# Changing a nanobody against a Desulfovibrionaceae transposase

A tryptophan presents its broad indole ring from a helix of the target, a transposase family protein from Desulfovibrionaceae. Around it lies a mostly helical site with a second tryptophan, aliphatic side chains, threonines and arginines. All structures and binding changes described here come from a computational model, not from measurement.

Target sequence, possibly a single domain: MKDTDLYFRILGLTEPWFVEAVELDTAEGRVDIRVEHGPGVRWFCPTCGRELACRDHAEPRVWRHLDTCQFKTFLHARIPRVDCPEHGVLQVNVPWAESKARFTILMERLIIDVLTECATVTGARRILRITWDEAWGVMERAVRRGRERKQSNPSRYLGVDEKAFRKGTTM

Starting nanobody: QVQLQESGGGLVQAGGSLRLSCVASGRSISDNLVVWFRQAPGKERKFVAAIDAVGTDYAESVKGRFTISRDNAKNTVHLQMNSLKPEDTAVYYCHSIYLQLSESYWGKGTQVTVSS

Predicted starting complex, target first:
Amino acid sequence: MKDTDLYFRILGLTEPWFVEAVELDTAEGRVDIRVEHGPGVRWFCPTCGRELACRDHAEPRVWRHLDTCQFKTFLHARIPRVDCPEHGVLQVNVPWAESKARFTILMERLIIDVLTECATVTGARRILRITWDEAWGVMERAVRRGRERKQSNPSRYLGVDEKAFRKGTTM
Amino acid sequence: QVQLQESGGGLVQAGGSLRLSCVASGRSISDNLVVWFRQAPGKERKFVAAIDAVGTDYAESVKGRFTISRDNAKNTVHLQMNSLKPEDTAVYYCHSIYLQLSESYWGKGTQVTVSS
Repeated sequence: MKDTDLYFRILGLTEPWFVEAVELDTAEGRVDIRVEHGPGVRWFCPTCGRELACRDHAEPRVWRHLDTCQFKTFLHARIPRVDCPEHGVLQVNVPWAESKARFTILMERLIIDVLTECATVTGARRILRITWDEAWGVMERAVRRGRERKQSNPSRYLGVDEKAFRKGTTM
Repeated sequence: QVQLQESGGGLVQAGGSLRLSCVASGRSISDNLVVWFRQAPGKERKFVAAIDAVGTDYAESVKGRFTISRDNAKNTVHLQMNSLKPEDTAVYYCHSIYLQLSESYWGKGTQVTVSS
């Protein structure tokens, strides 16, 4: 099995996305994965869902994903932009990360689980090898999602809902 | 509900010192996470220092000059700021987050101005 095919499968990628390259740097302790898409792909306006052609791409971005053994793993991609007639030039959504996130969705779920189970943020950060600012960003998003769920589903939150963070489910 | 109130800001010359305090009411902050952030005009809010039950952490720009500490008996967290520089000029905010409760609290801020 090629390294690109392995990471395509374990990242859970589907068309139109594929893994172009996997680079291991043992000296820096990291794996870098380049994700690209095929030619002629049509995308969707993130605001209205209208199907549109690729206009261009944003600057290359990097997301930290779950570790590969002892190595930190980084996803690299250039997000397509579309020119929506009603909403202008916008970046499309990608399946592996929320907007403006520094982590993939799967890594963010692990970070939340560790933060929930550890006695302190200091301990959780050392296990995860993340900065304080990164931990705070993940916590702030988790709190926002939790508030939104309480407001839309009050009876669910009467007496039982702390567990939503502990199960690793989307907040 | 929790309320956080900062105090101790003011005008000071470069090289001087200030001690900020964050007093919590409505809930104990014993062993809870408390964070200082600062925000200069027109800029993003930036991390300064944090304290929890077992440790502290600092932004690189303030290490060795600032010290965060806690007085659980007074439900207060302090930020001792020494060797102040003009680039430390900002509104300083006290912040606490309760992840399991989906709760986040900010103080109103205290202005620190360091003149050259």

Numbering runs sequentially along each chain, without an antibody scheme. At the start, the binder's Leu33, Val35, Phe47 and Ala50 gather around the target's Trp132. CDR2 meets the target near Thr122, while CDR3 extends across Trp136, Met139 and Leu115. Each step changes the reference, the best design so far, which is initially this nanobody.

## Step 1: glycine 55 to aspartate and aspartate 57 to glycine

Of the reference and this double variant, the better predicted binder is the variant. In CDR2, Asp57 gives up a salt bridge with the target's Arg125 and its packing on Trp132. Where Gly55 only grazed the target's Thr122, Asp55 rests against it and pairs with Arg126. The carboxylate may be better placed here, but the effects of the two changes cannot be separated. Both enter the reference.

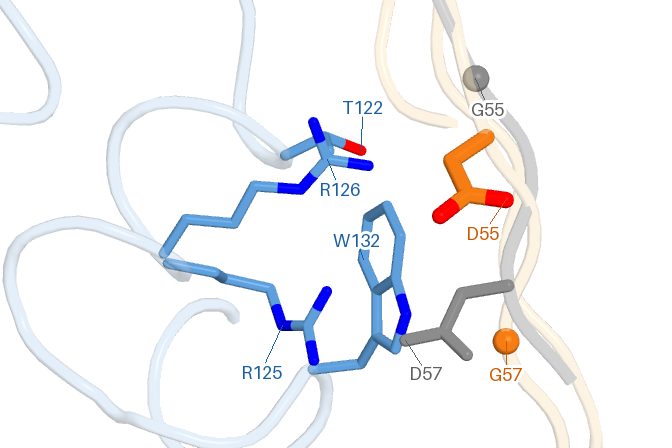
Gly55 to aspartate and Asp57 to glycine, with old side chains gray, new ones orange, and the target's Thr122, Arg125, Arg126 and Trp132 blue. In every panel, a dashed line is a polar contact in that particular model; the discussion ignores those that don't recur across predictions.

## Step 2: alanine 53 to lysine

The Lys53 variant is predicted to underperform the reference. Ala53 in CDR2 brushes the target's Thr120, whereas lysine finds no lasting partner. Positive charge may be unwelcome near the target's arginines, though the contacts do not establish this.

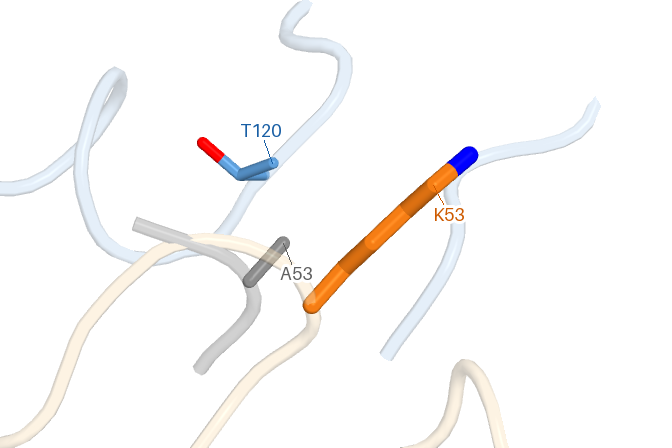
Ala53 to lysine, beside the target's Thr120.

## Step 3: aspartate 52 to threonine and glycine 57 to arginine

This variant performs far worse than the reference in the model, which cannot place it confidently. In the reference, Asp52 of CDR2 hydrogen-bonds to the backbone of the target's Val121 and Thr122 and to the Thr122 side chain, and packs against Trp132. Gly57 makes almost no contact. Losing the carboxylate, adding a bulky cation, or both could be responsible.

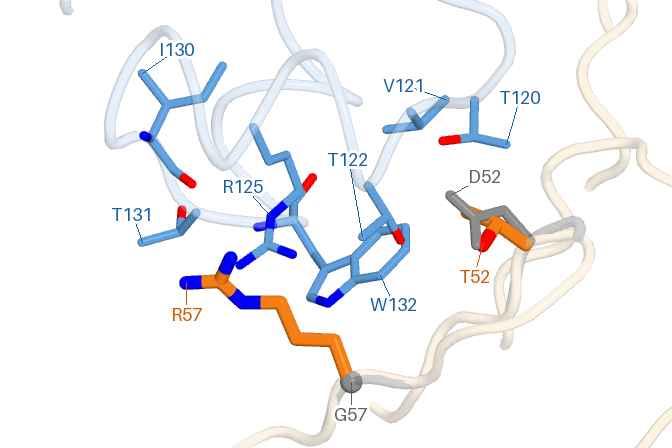
Asp52 to threonine and Gly57 to arginine, overlaid on the earlier pose near the target's Val121, Thr122, Arg125 and Trp132.

## Step 4: aspartate 52 to asparagine

Computed binding is much weaker with Asn52, and no reliable pose emerges. Asparagine nearly matches aspartate in shape but is neutral, with a hydrogen-bond donor replacing an acceptor. The target's Val121 and Thr122 begin a helix, where free backbone NH groups probably favor a carboxylate.

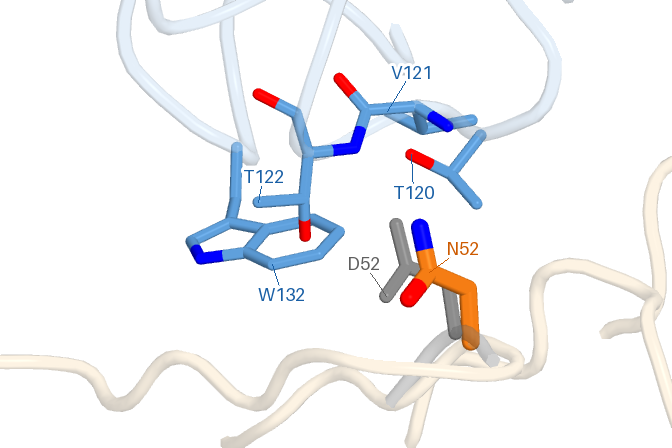
Asp52 to asparagine, overlaid on the earlier pose beside the target's Val121, Thr122 and Trp132.

## Step 5: aspartate 55 to tryptophan

Introducing Trp55 is expected to lower binding sharply, and the pose is uncertain. A large neutral ring cannot reproduce the salt bridge to the target's Arg126, and it may also crowd Thr122.

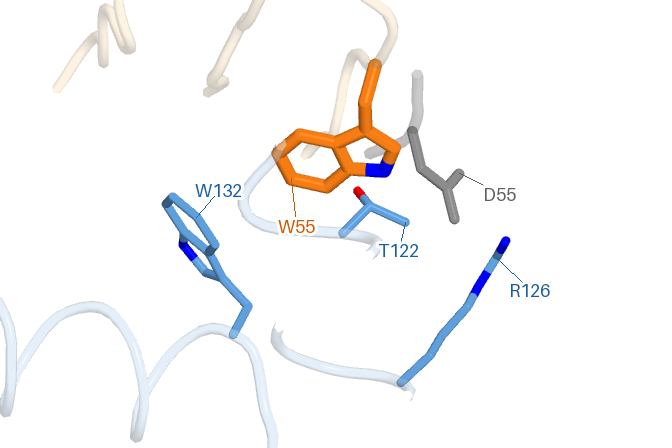
Asp55 to tryptophan, near the target's Thr122, Arg126 and Trp132.

## Step 6: serine 102 to isoleucine

Neither the reference nor the Ile102 variant is clearly the better predicted binder. Ser102 in CDR3 touches the target's Gly146, and isoleucine adds Val143 and Phe165. Meanwhile, the binder's Asp55 loses its salt bridge to Arg126, so gain and loss may cancel. The reference keeps serine.

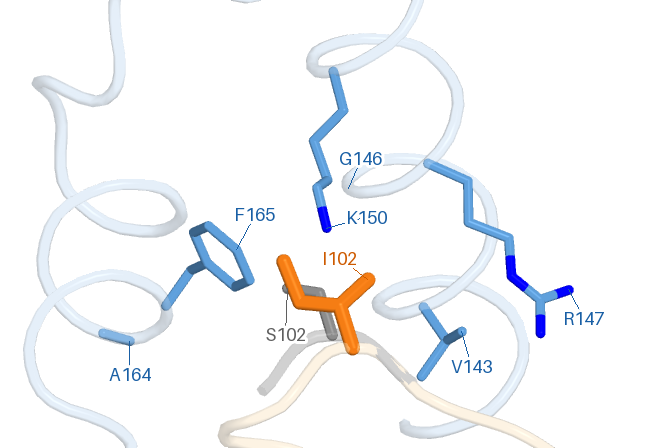
Ser102 to isoleucine, with the target's Val143, Gly146 and Phe165.

## Step 7: valine 54 to proline

The Pro54 variant falls far below the reference in predicted binding. Val54 lies against the target's Thr120 and Thr122, and proline holds neither. The binder's Asp52 also shifts its packing from Trp132 to Thr120, and Leu99 leaves Met139. Proline restricts the backbone and may distort CDR2.

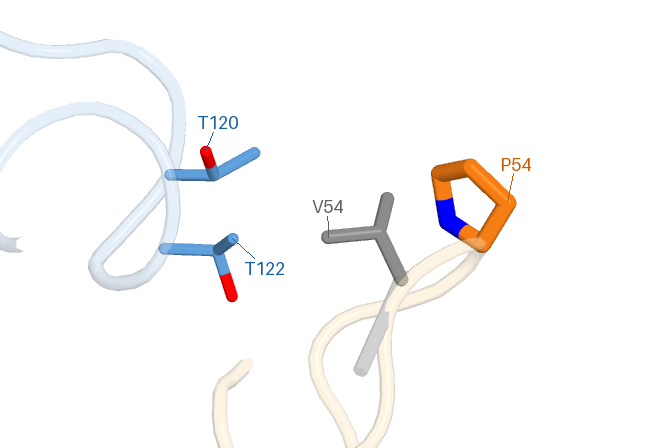
Val54 to proline, beside the target's Thr120 and Thr122.

## Step 8: glutamate 103 to aspartate

In the model, the Asp103 variant performs worse than the reference. Glu103 in CDR3 only skims the target's Val143 and Arg147, while aspartate forms a salt bridge with Arg147. The contacts do not explain the decline, and they show that a new ion pair need not help.

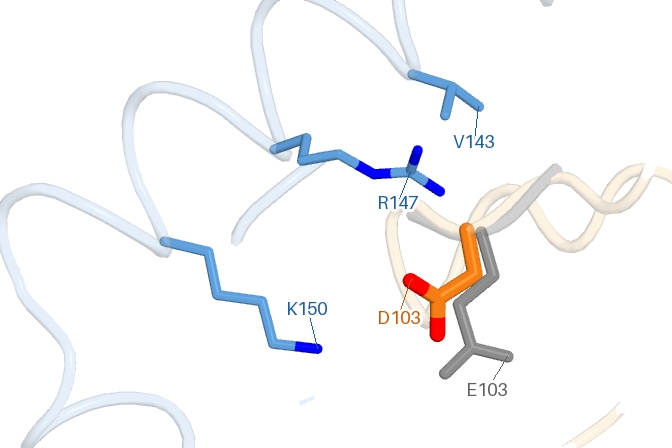
Glu103 to aspartate, near the target's Val143 and Arg147.

## Step 9: leucine 99 to phenylalanine

The calculation gives tighter binding with Phe99. Leu99 in CDR3 packs against the target's Leu115 and Met139. Phenylalanine keeps both and reaches Thr116 and Ala142, apparently filling more of a largely nonpolar hollow between helices. The binder's Val35 also gains contact with Trp136. Phe99 joins the reference.

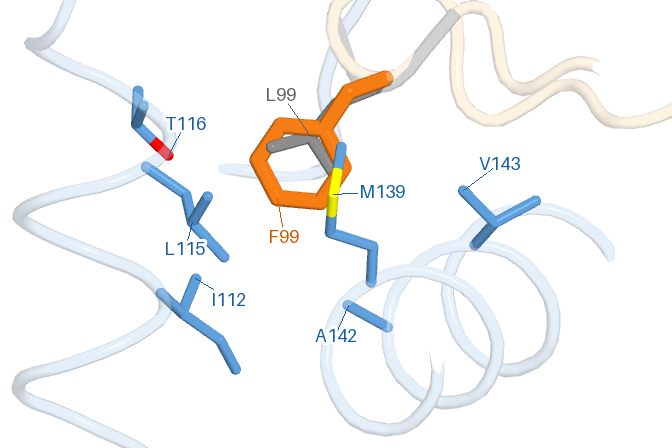
Leu99 to phenylalanine, among the target's Leu115, Thr116, Met139 and Ala142.

## Step 10: aspartate 52 to glutamate

Introducing Glu52 is predicted to reduce binding greatly. Glutamate retains the hydrogen bonds to the target's Val121 and Thr122, but its packing moves from Thr122 and Trp132 to Thr120 and Val121. The binder's Leu33, Val35 and Val54 lose Met139, Trp136 and Thr120, respectively. The extra methylene seems to preserve the bonds at the expense of the surrounding fit.

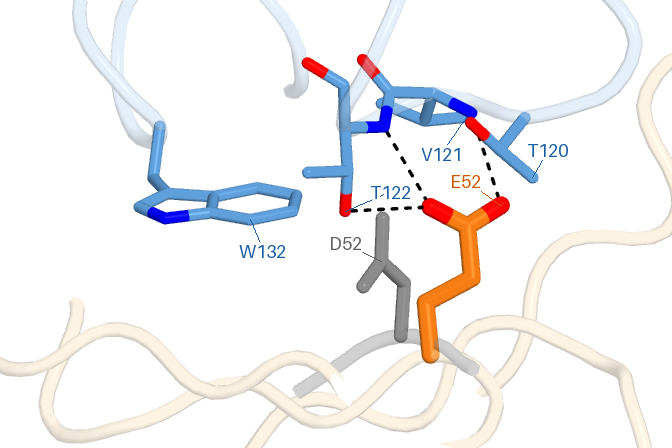
Asp52 to glutamate, with the target's Thr120, Val121, Thr122 and Trp132.

## Step 11: aspartate 55 to asparagine

Of the reference and the Asn55 variant, the reference is by far the better predicted binder. Asparagine still touches the target's Thr122 but forms no salt bridge with Arg126, and the binder's Val35, Asp52 and Val54 each lose a packing partner. Because size hardly changes, charge is the likely cause.

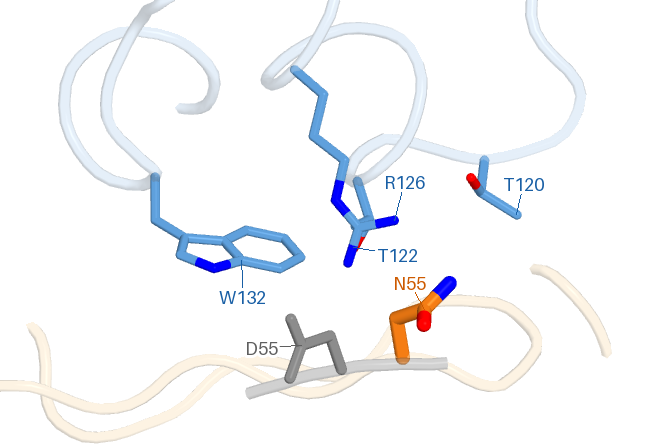
Asp55 to asparagine, near the target's Thr122 and Arg126.

## Step 12: aspartate 52 to serine

The Ser52 variant is computed to fall far short of the reference, and its placement is unreliable. A short, neutral hydroxyl probably cannot replace the carboxylate's hydrogen bonds to the target's Val121 and Thr122.

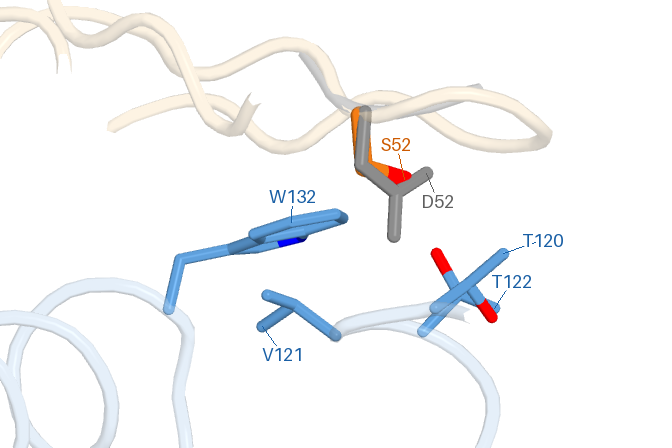
Asp52 to serine, overlaid on the earlier pose near the target's Val121 and Thr122.

## Step 13: aspartate 52 to glutamate and aspartate 55 to alanine

This variant performs far worse than the reference in the prediction. Glu52 again keeps the hydrogen bonds, and this time also touches the target's Trp132. Ala55 contacts Thr122 but cannot pair with Arg126, and the binder's Val54 loses Thr122. Since Glu52 alone is strongly unfavorable, alanine's share is unknown.

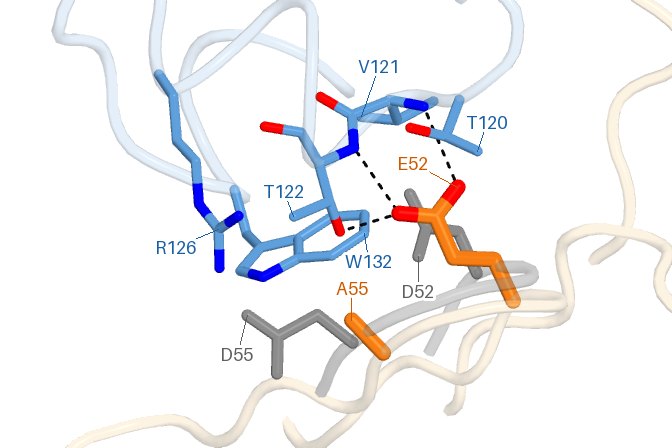
Asp52 to glutamate and Asp55 to alanine, with the target's Val121, Thr122, Arg126 and Trp132.

## Step 14: glutamine 100 to lysine

Computed binding is essentially unaltered with Lys100. Both glutamine and lysine at this CDR3 position hydrogen-bond to the backbone of the target's Thr116, suggesting that either long donor serves. The reference keeps glutamine.

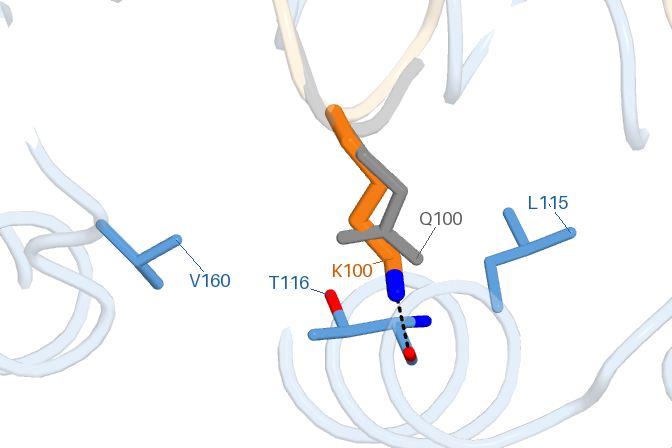
Gln100 to lysine, beside the target's Leu115 and Thr116.

## Step 15: aspartate 52 to serine and glutamine 100 to lysine

Together, these changes are expected to lower binding steeply. Ser52 makes no stable contact, Lys100 only grazes the target's Thr116, and the pose shifts. The binder's Asp55 takes over the backbone hydrogen bonds to Val121 and Thr122, while Leu33 loses Val121 and Trp132. The single changes in steps 12 and 14 point to serine as the cause.

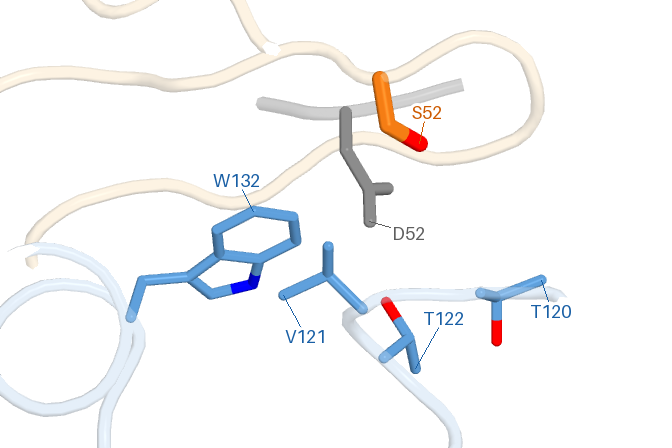
Asp52 to serine, near the target's Thr120, Val121, Thr122 and Trp132.

## Step 16: leucine 33 to proline

Of the reference and the Pro33 variant, the model favors the variant. In CDR1, proline retains leucine's contacts with the target's Val121, Trp132 and Trp136 but gives up Met139. The binder's Ile97 gains Glu140 and Phe99 gains Val143, while Ser102, Ser104 and Trp106 lose their contacts with Gly146, Arg147 and Trp136. The compact ring may let the binder settle differently, although this mixed exchange does not clearly explain the gain. Pro33 is carried forward.

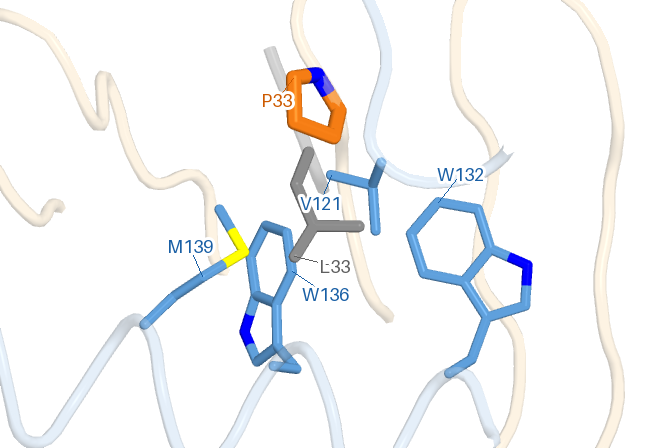
Leu33 to proline, among the target's Val121, Trp132, Trp136 and Met139.

## The resulting design

The best design overall carries Pro33, Asp55, Gly57 and Phe99. It is predicted to bind far better than the starting nanobody, with a confidently modelled interface.

Final sequence: QVQLQESGGGLVQAGGSLRLSCVASGRSISDNPVVWFRQAPGKERKFVAAIDAVDTGYAESVKGRFTISRDNAKNTVHLQMNSLKPEDTAVYYCHSIYFQLSESYWGKGTQVTVSS

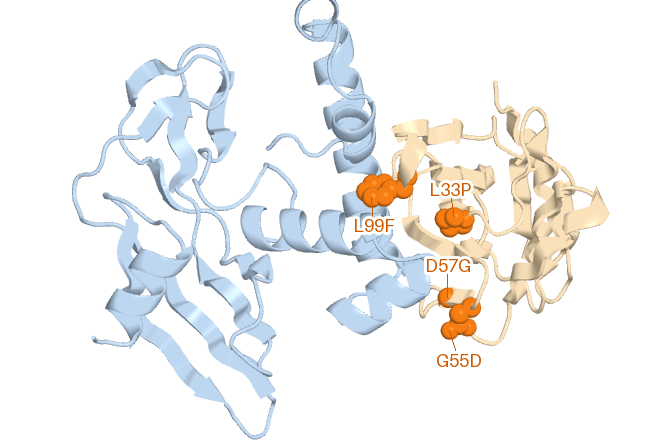
The whole final complex, with the target pale blue, the binder pale orange and the changed side chains as orange spheres.

## What the target wants from a binder

The predictions favor two aspartates in CDR2. Asp52 meets the helix start at the target's Val121 and Thr122, where both charge and length appear to matter. Asp55 faces the target's Arg126, and Val54 between them covers the two threonines.

They also favor nonpolar cover for the target's Trp132 and Trp136, supplied by Pro33, Val35, Phe37, Phe47, Ala50 and Ile97, with His95 hydrogen-bonding to Trp136. Of these positions, only 33 is varied here. An aromatic ring at binder position 99 suits the hollow around the target's Leu115 and Met139, and position 100 accepts either glutamine or lysine.

The predictions argue against neutralizing either aspartate, lengthening residue 52, or placing lysine at 53, proline at 54 or aspartate at 103. Added contacts at positions 102 and 103 bring no predicted gain, so each new contact is best judged together with the fit of the whole interface.